The target is a maltogenic amylase C-terminal domain-containing protein from Dyadobacter.

Target sequence: MHSTIESIAPIFQTAIPEFWGEHKQDSSFMESLQFVIRACPALQFGDCHWRTISENGTDFMLPEDAENLPAHVIAWSRILDGKELLCAVNLHRQQQCVVYVTIDYDLQVSNSKLNRLFGPDNTPTELNVEDRNGKCVRLTIPPDSLVIYG

Starting binder: MSEELERAFYEAAAKSKKAFRVYVISEFIYDLVELGMDLDDEELRELFERLKREFFLGFVEVAGDPSKSDEEKERILREYLREYLEEVRRAQQ

Folding the sequences together gives this model.
């Protein structure tokens, strides 16, 4: 069992400081992100809900299981006053990730839309709520990117 | 960070995937919350730097504790995050 936690921990411990080290030098990124956080109280005060991820739309898992990629993507929701904001980051420096991510079964409505509040211009501006493993959306996350939908 | 503390961190992470996962997500939440704060408030900045250090040390202690199940470790660390978010709300009153 030498291949799981030891191989995962360096990725998350080094990749997060590297993510911020790169983006903190980009004032447009930081100003846009700060604006969104200040405009959305759930990002400051909301409850945190960890979300499961699936590459194939069928097998949903948390990333700590090394056998079930995508180990470079983490996703969580912030929920406040009945509003859910979905956050996700892709820590891979080169590979885009396309994954299904679970969202709140009770707050979200099938076939409704989540709007992009933050993220690269080449990501979808809207996501459709689908009925997979409860409720989910299909995210496209470029390398080294953070997205927020709500 | 000392070499001894860094080793303790990795050993704790190896013992609990769930606790480590909470730690990773919490670090992103801390970073995003800090971006929403008034950066000119030195007292507030010092408070949250201290809370982050306390969370790191708490992770090492909790995740490394063989008497706790992985689920119990996860629950405790989620509570630390909840307490942090309460401090954020209080500080902005």
């Amino acid at each position: 069992m030498h291949s799981t936690i030891e191989s995962i921990a360096p990725i998350f411990q080094t990749a997060i400081p590297e993510f911020w080290g790169e983006h903190k030098q980009d004032s447009s990124f930081m100003e846009s992100l700060q604006f969104v956080i200040r405009a959305c109280p759930a990002l400051q005060f909301g409850d945190c809900h960890w979300r499961t991820i699936s590459e194939n739309g069928t097998d949903f898992m948390l990333p700590e299981d090394a056998e079930n990629l995508p180990a470079h993507v983490i996703a969580w929701s912030r929920i406040l006053d009945g509003k859910e904001l979905l956050c996700a980051v892709n820590l891979h420096r080169q590979q885009q990730c396309v994954v299904y991510v679970t969202i709140d079964y009770d707050l979200q409505v099938s076939n409704s839309k989540l709007n992009r509040l933050f993220g690269p211009d080449n990501t979808p501006t809207e996501l459709n709520v689908e009925d997979r493993n409860g409720k989910c959306v299909r995210l496209t996350i470029p390398p080294d990117s953070l997205v927020i939908y709500g | 960070m000392s070499e001894e503390l860094e080793r303790a961190f990795y050993e704790a992470a190896a013992k609990s995937k769930k606790a480590f996962r909470v730690y990773v997500i919490s670090e992103f939440i801390y970073d995003l919350v800090e971006l929403g704060m008034d950066l000119d408030d030195e007292e507030l900045r010092e408070l949250f730097e201290r809370l982050k250090r306390e969370f790191f040390l708490g992770f090492v202690e909790v995740a490394g504790d063989p008497s706790k199940s992985d689920e119990e470790k996860e629950r405790i660390l989620r509570e630390y995050l909840r307490e942090y978010l309460e401090e954020v709300r209080r500080a902005q009153q």

All structures and binding effects here come from computed models of the complex, not from measurement.

## Round 1: L32 and V33

The starting binder, which is the current lead, takes L32->Y and V33->Y in helix 2, and predicted affinity falls. L32 lies against target W20, L33 and I37. Tyrosine gives up target L33 and reaches W76 and L146, while the new Y33 meets target F45. The added contacts bring no benefit, possibly because two large rings fit poorly here. Neither edit is kept.

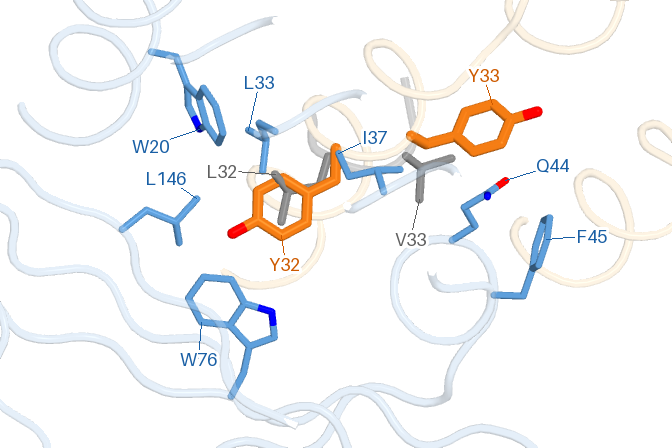
L32->Y and V33->Y near target W20, I37, F45 and W76, with old side chains gray, new ones orange and target residues blue. Each close-up shows one of several predicted models, with close polar atoms joined by dashes; some don't hold up in repeat predictions, and the text doesn't count them.

## Round 2: I25 and R78

With I25->L in helix 2 and R78->N in helix 4, predicted affinity holds steady. Leucine rests on target W50 and W76 as isoleucine does, so either aliphatic shape seems to suit these rings. N78 loses the arginine's contact with target W50, which appears dispensable. The current lead stays.

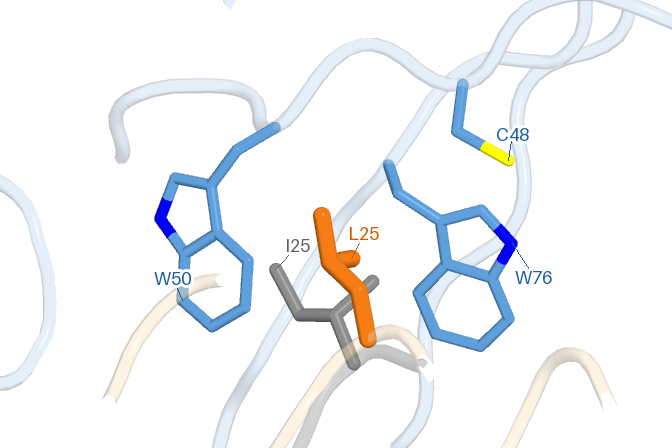
I25->L beside target C48, W50 and W76.

## Round 3: I29 and M37

I29->G in helix 2 and M37->F in the following loop lower predicted affinity. I29 covers target C48 and W76, whereas glycine only grazes target R78. Position 37 keeps its backbone hydrogen bond to target R38. Glycine is the likelier cause, since it removes nonpolar surface and tends to destabilize helices. Both edits are dropped.

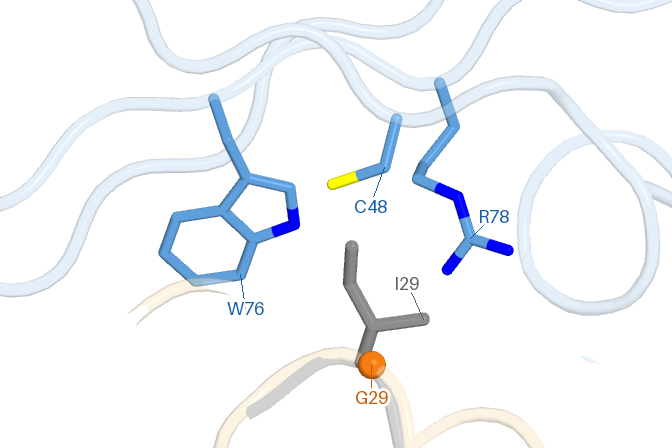
I29->G with target C48, W76 and R78.

## Round 4: A14, L39 and L81

The edits are A14->R in helix 1, L39->I in a loop and L81->A in helix 4. Predicted affinity falls. R14 makes fuller contact with target I5 and I39 brushes target R38, but A81 no longer reaches target C48. That loss may outweigh the gains, and the current lead stands.

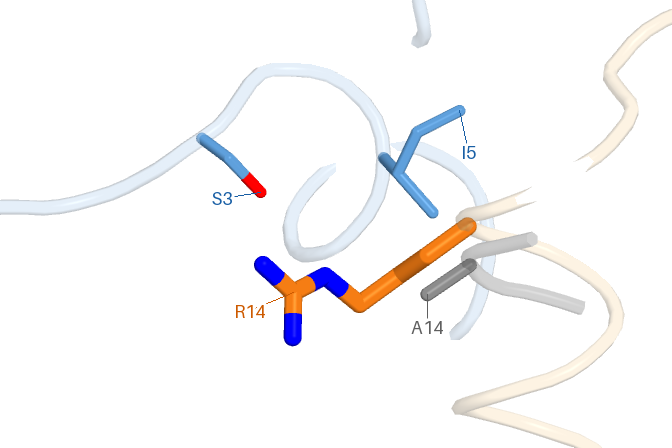
A14->R next to target S3 and I5.

## Round 5: R21 and R78

After R21->N in helix 2 and R78->L, predicted affinity drops. R21 leans on target P63, while the shorter asparagine only skims W50, L62 and E64. Binder positions 78 and 22 both lose target W50. Those two losses are tolerated in round 2, which points toward N21 as the problem. Nothing carries forward.

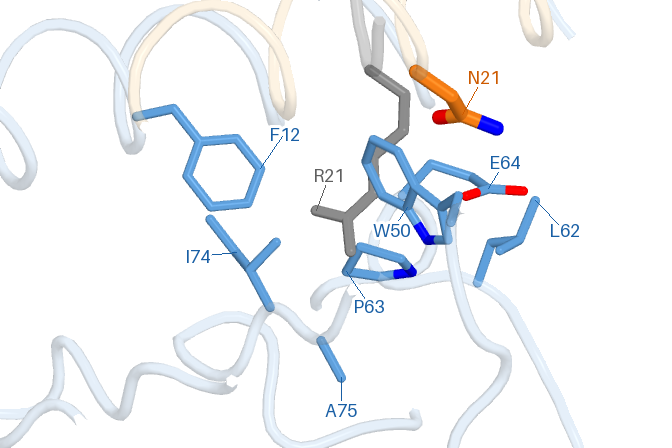
R21->N among target W50, L62, P63 and E64.

## Round 6: R21, E54 and P66

R21->K, E54->Q in helix 3 and P66->E in a loop leave predicted affinity about level. Lysine trades target P63 for F12 and E64, suggesting that another long, basic side chain can serve here. Positions 54 and 66 make no consistent target contact before or after. The edits are not adopted.

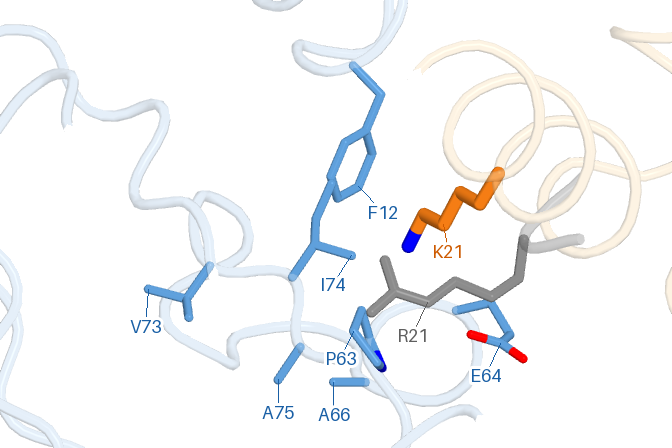
R21->K with target F12, P63 and E64.

## Round 7: Y10 and I29

Y10->F in helix 1 comes with I29->R, and predicted affinity falls sharply. The variant cannot be placed reliably on the target, so only the old contacts offer clues. Phenylalanine lacks the hydroxyl that probably hydrogen-bonds to target Q13, and arginine puts a charge where I29 meets target C48 and W76. Either could contribute, and both are discarded.

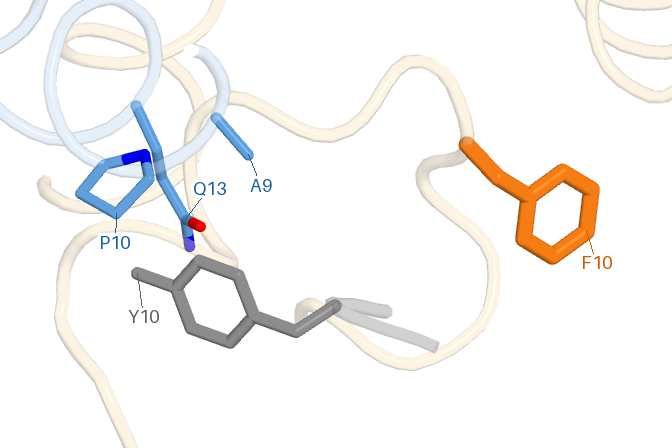
Y10->F, overlaid on the current lead's pose, near target A9, P10 and Q13.

## Round 8: A14, K18 and F28

Combining A14->F with K18->E and F28->E in helix 2 reduces predicted affinity. F28 nests among target I16, F19, W20, W76 and V89. Glutamate hydrogen-bonds to W20 but retains only the two tryptophans, and the binder shifts. F14 settles against target I5 and Q13, while E18 loses a faint contact with target E64. A carboxylate in a hydrophobic pocket is a plausible cause. The current lead is unchanged.

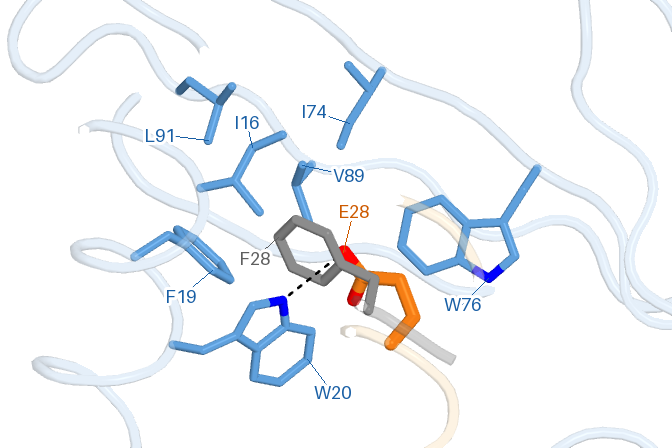
F28->E amid target I16, F19, W20, W76 and V89.

## Round 9: F28, G36 and L39

Under F28->V, G36->R and L39->Q, predicted affinity declines. Valine reaches only W76 of the target pocket, and the binder moves. At the end of helix 2, R36 replaces a backbone hydrogen bond to target R38 with contact to I37 and a hydrogen bond to Q44. Q39 stays off the interface. Position 28 may need size as well as nonpolar character, though it is not tested alone. The set is dropped.

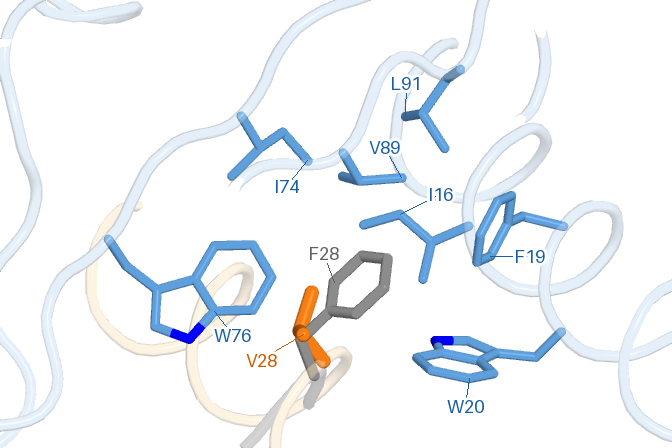
F28->V with target I16, F19, W20, W76 and V89.

## Round 10: R21 and R78

Pairing R21->K with R78->D makes little difference to predicted affinity. Lysine lies along target W50 and E64 instead of P63, and D78 keeps only a glancing contact with target W50. Even charge reversal is tolerated at 78, so that arginine seems to contribute little. The current lead remains.

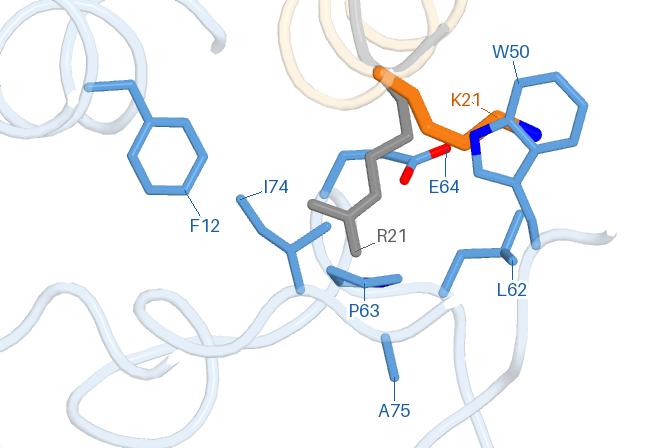
R21->K beside target W50, P63 and E64.

## Round 11: F28 and L81

F28->A and L81->D send predicted affinity far down. Alanine touches only I16 in the target pocket, and D81 leaves target C48 and scarcely reaches W50. The binder shifts, with Y10 losing target Q13 and K17 losing target I5. Stripping two hydrophobic contacts at once probably explains the size of the fall. Neither edit is retained.

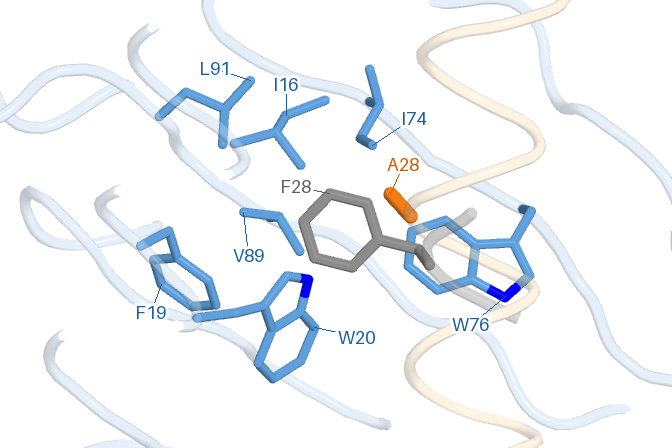
F28->A among target I16, F19, W20 and W76.

## Round 12: L32 and L85

This round makes L32->Q and, in helix 4, L85->F. Predicted affinity falls. Glutamine keeps target I37 and hydrogen-bonds to target R78, but gives up W20 and L33. Position 85 is marginal with either residue. The new polar bond apparently does not repay the lost hydrophobic contact, and the pair is set aside.

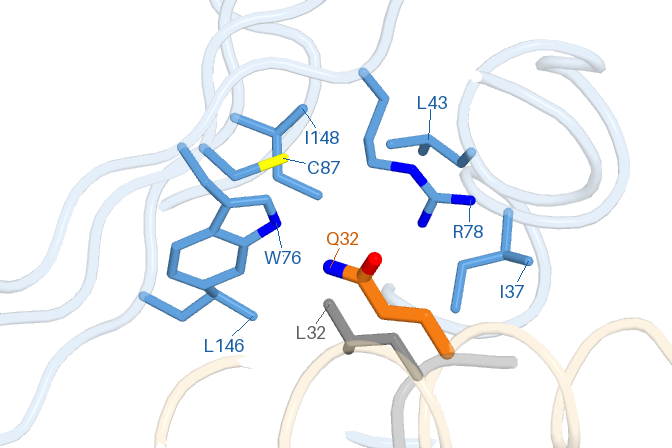
L32->Q near target I37, L43, W76 and R78.

## Round 13: R78 and L81

With R78->K and L81->R, predicted affinity goes down. Both new side chains form salt bridges to target E64. R81 moves from target C48 to W50, which position 78 leaves, and binder Y10 loses target Q13. Salt bridges often yield little once the cost of shedding water is paid, so leucine's nonpolar contact may be worth more. The current lead stays.

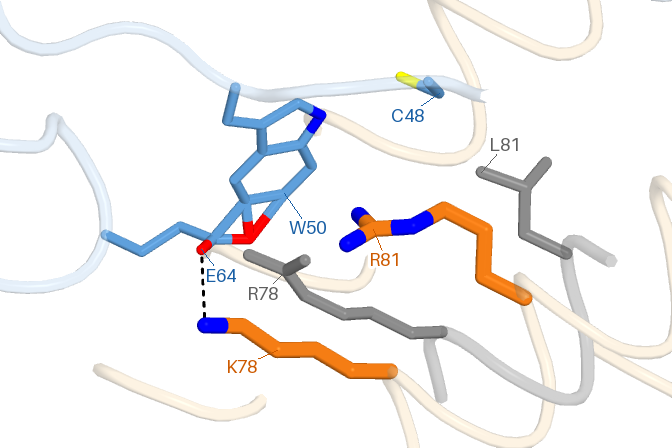
R78->K and L81->R with target C48, W50 and E64.

## Round 14: L35, G36 and Q92

L35->T and G36->E in helix 2, plus Q92->K in helix 4, lower predicted affinity. L35 spans target W20, M30, L33 and I37, while threonine reaches only M30 and Q34, keeping the backbone hydrogen bond to Q34. E36 meets target I37, but the backbone bonds to target R38 disappear, and K92 comes off target F45. The cost could come from any of these losses. No edit is kept.

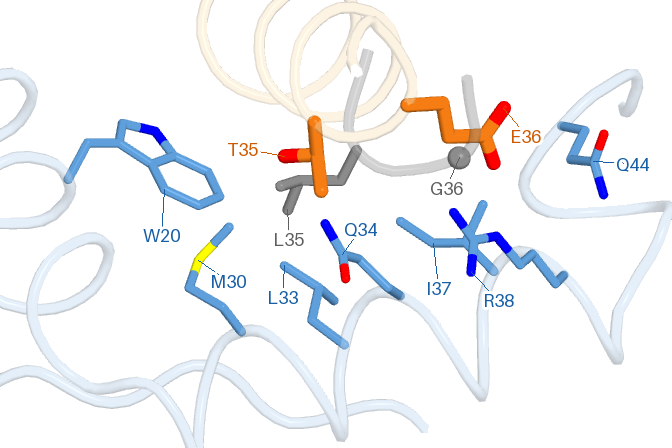
L35->T and G36->E beside target M30, Q34, I37 and R38.

## Round 15: F9, K17 and L35

F9->Q in helix 1 joins K17->Q and L35->R in helix 2, and predicted affinity falls steeply. No dependable bound arrangement emerges. In the current lead, F9 only brushes target Q13 and K17 rests on target I5, while L35 occupies a broad nonpolar patch. A charge in that patch is the most plausible cause, and the variant is discarded.

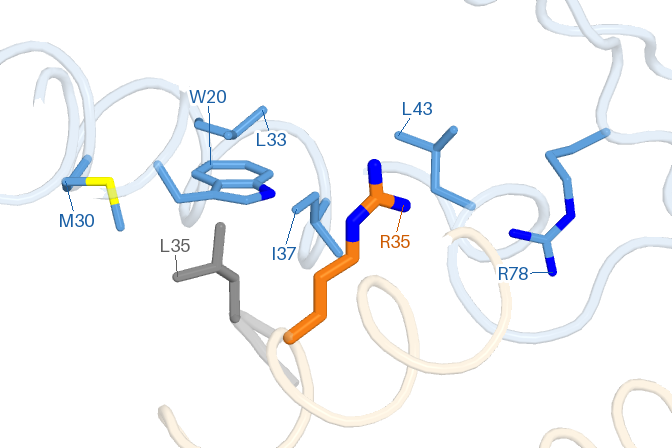
L35->R, superposed on the current lead's pose, with target W20, M30, L33 and I37.

## Round 16: R21 and D31

With R21->Y and D31->S in helix 2, predicted affinity rises. Tyrosine keeps target P63, adds F12, E64 and I74, and hydrogen-bonds to the backbone of A71. A ring with a polar tip seems suited to this mixed surface. S31 still touches target W20 but lacks the aspartate's hydrogen bond. The gain could come from the ring, from removing a negative charge, or from both. This variant becomes the current lead.

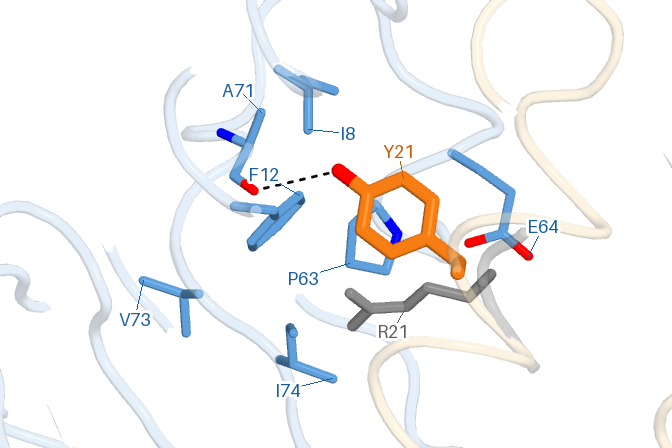
R21->Y among target F12, P63, E64, A71 and I74.

## Round 17: Y10, Y21 and S31

Y10->R, Y21->R and S31->R raise predicted affinity. R10 keeps target Q13 and extends to P17. R31 stays on target W20, where arginine could interact favorably with the aromatic ring. The restored R21 now lies against target W50, L69 and I74, sharing only I74 with the tyrosine.

Elsewhere, binder A14 gains a backbone-to-backbone hydrogen bond with target I8 and F20 reaches target L91, while I29 loses target W76 and G36 its bond to target R38. These changes suggest a wider resettling of the interface, with no single edit isolated. All three carry forward into the current lead.

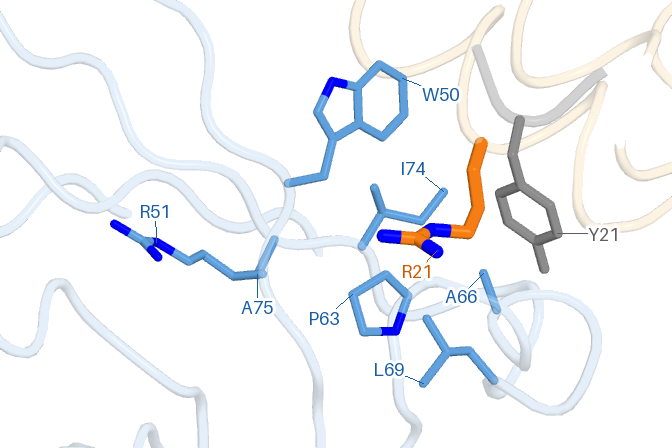
Y21->R with target W50, P63, L69 and I74.

## Round 18: K18, F28 and V33

After K18->F, F28->K and V33->P, all in helix 2, predicted affinity plunges. The modelled complex is too uncertain to assign new contacts. In the current lead, K18 hydrogen-bonds to the backbone of target E64 and touches E67, F28 fills the hydrophobic pocket, and V33 grazes target Q44. Losing that bond, burying a charge and putting proline in the helix could each hurt. The edits are dropped.

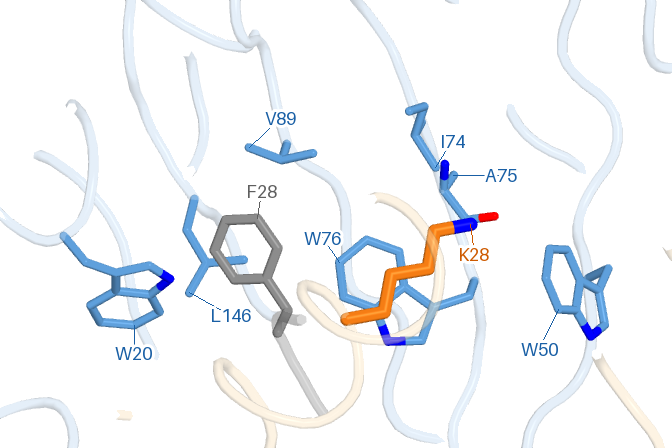
F28->K, laid onto the current lead's pose, near target W20, W76, V89 and L146.

## Final design

The best design is the one from round 17, with predicted affinity far above the start. Its net edits are Y10->R and D31->R, since position 21 returns to arginine.

Final binder: MSEELERAFREAAAKSKKAFRVYVISEFIYRLVELGMDLDDEELRELFERLKREFFLGFVEVAGDPSKSDEEKERILREYLREYLEEVRRAQQ

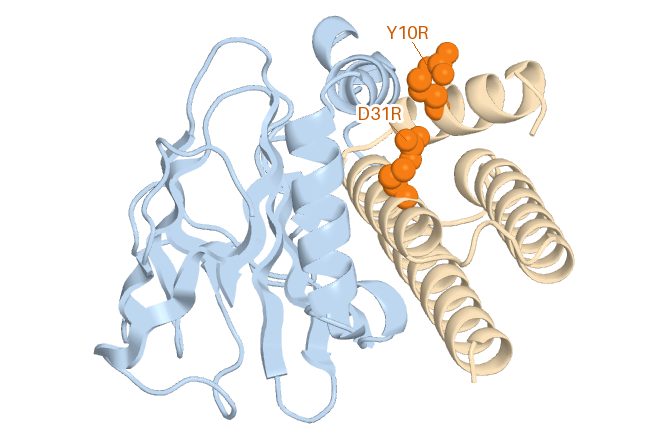
The whole final complex, with the target pale blue, the binder pale orange and side chains that differ from the start as orange spheres.

## What this target wants

The predictions favor a binder whose helix 2 presents a continuous hydrophobic face. At its center, F28 supplies a large aromatic ring to target I16, F19, W20, W76, V89 and L146. Isoleucine or leucine at binder position 25 covers target W50 and W76, and I29 covers target C48. Leucines at 32 and 35 suit the patch around target L33 and I37. On helix 4, leucine is favored at 81, while V88, R89 and Q92 gather around target F45.

Around this core, the best-predicted combination has arginine at binder positions 10, 21 and 31, although their separate contributions are unresolved. Position 21 also accommodates lysine or tyrosine, suggesting that reach matters more than charge. Position 78 accepts asparagine or aspartate.

The predictions disfavor designs with small or charged residues at binder positions 28, 29 or 81, polar or charged replacements for L35, tyrosine or glutamine at 32, a short side chain at 21, or proline in helix 2. Each of these is inferred from combined edits. Across the models, a new hydrogen bond or salt bridge does not make up for lost hydrophobic contact in the core.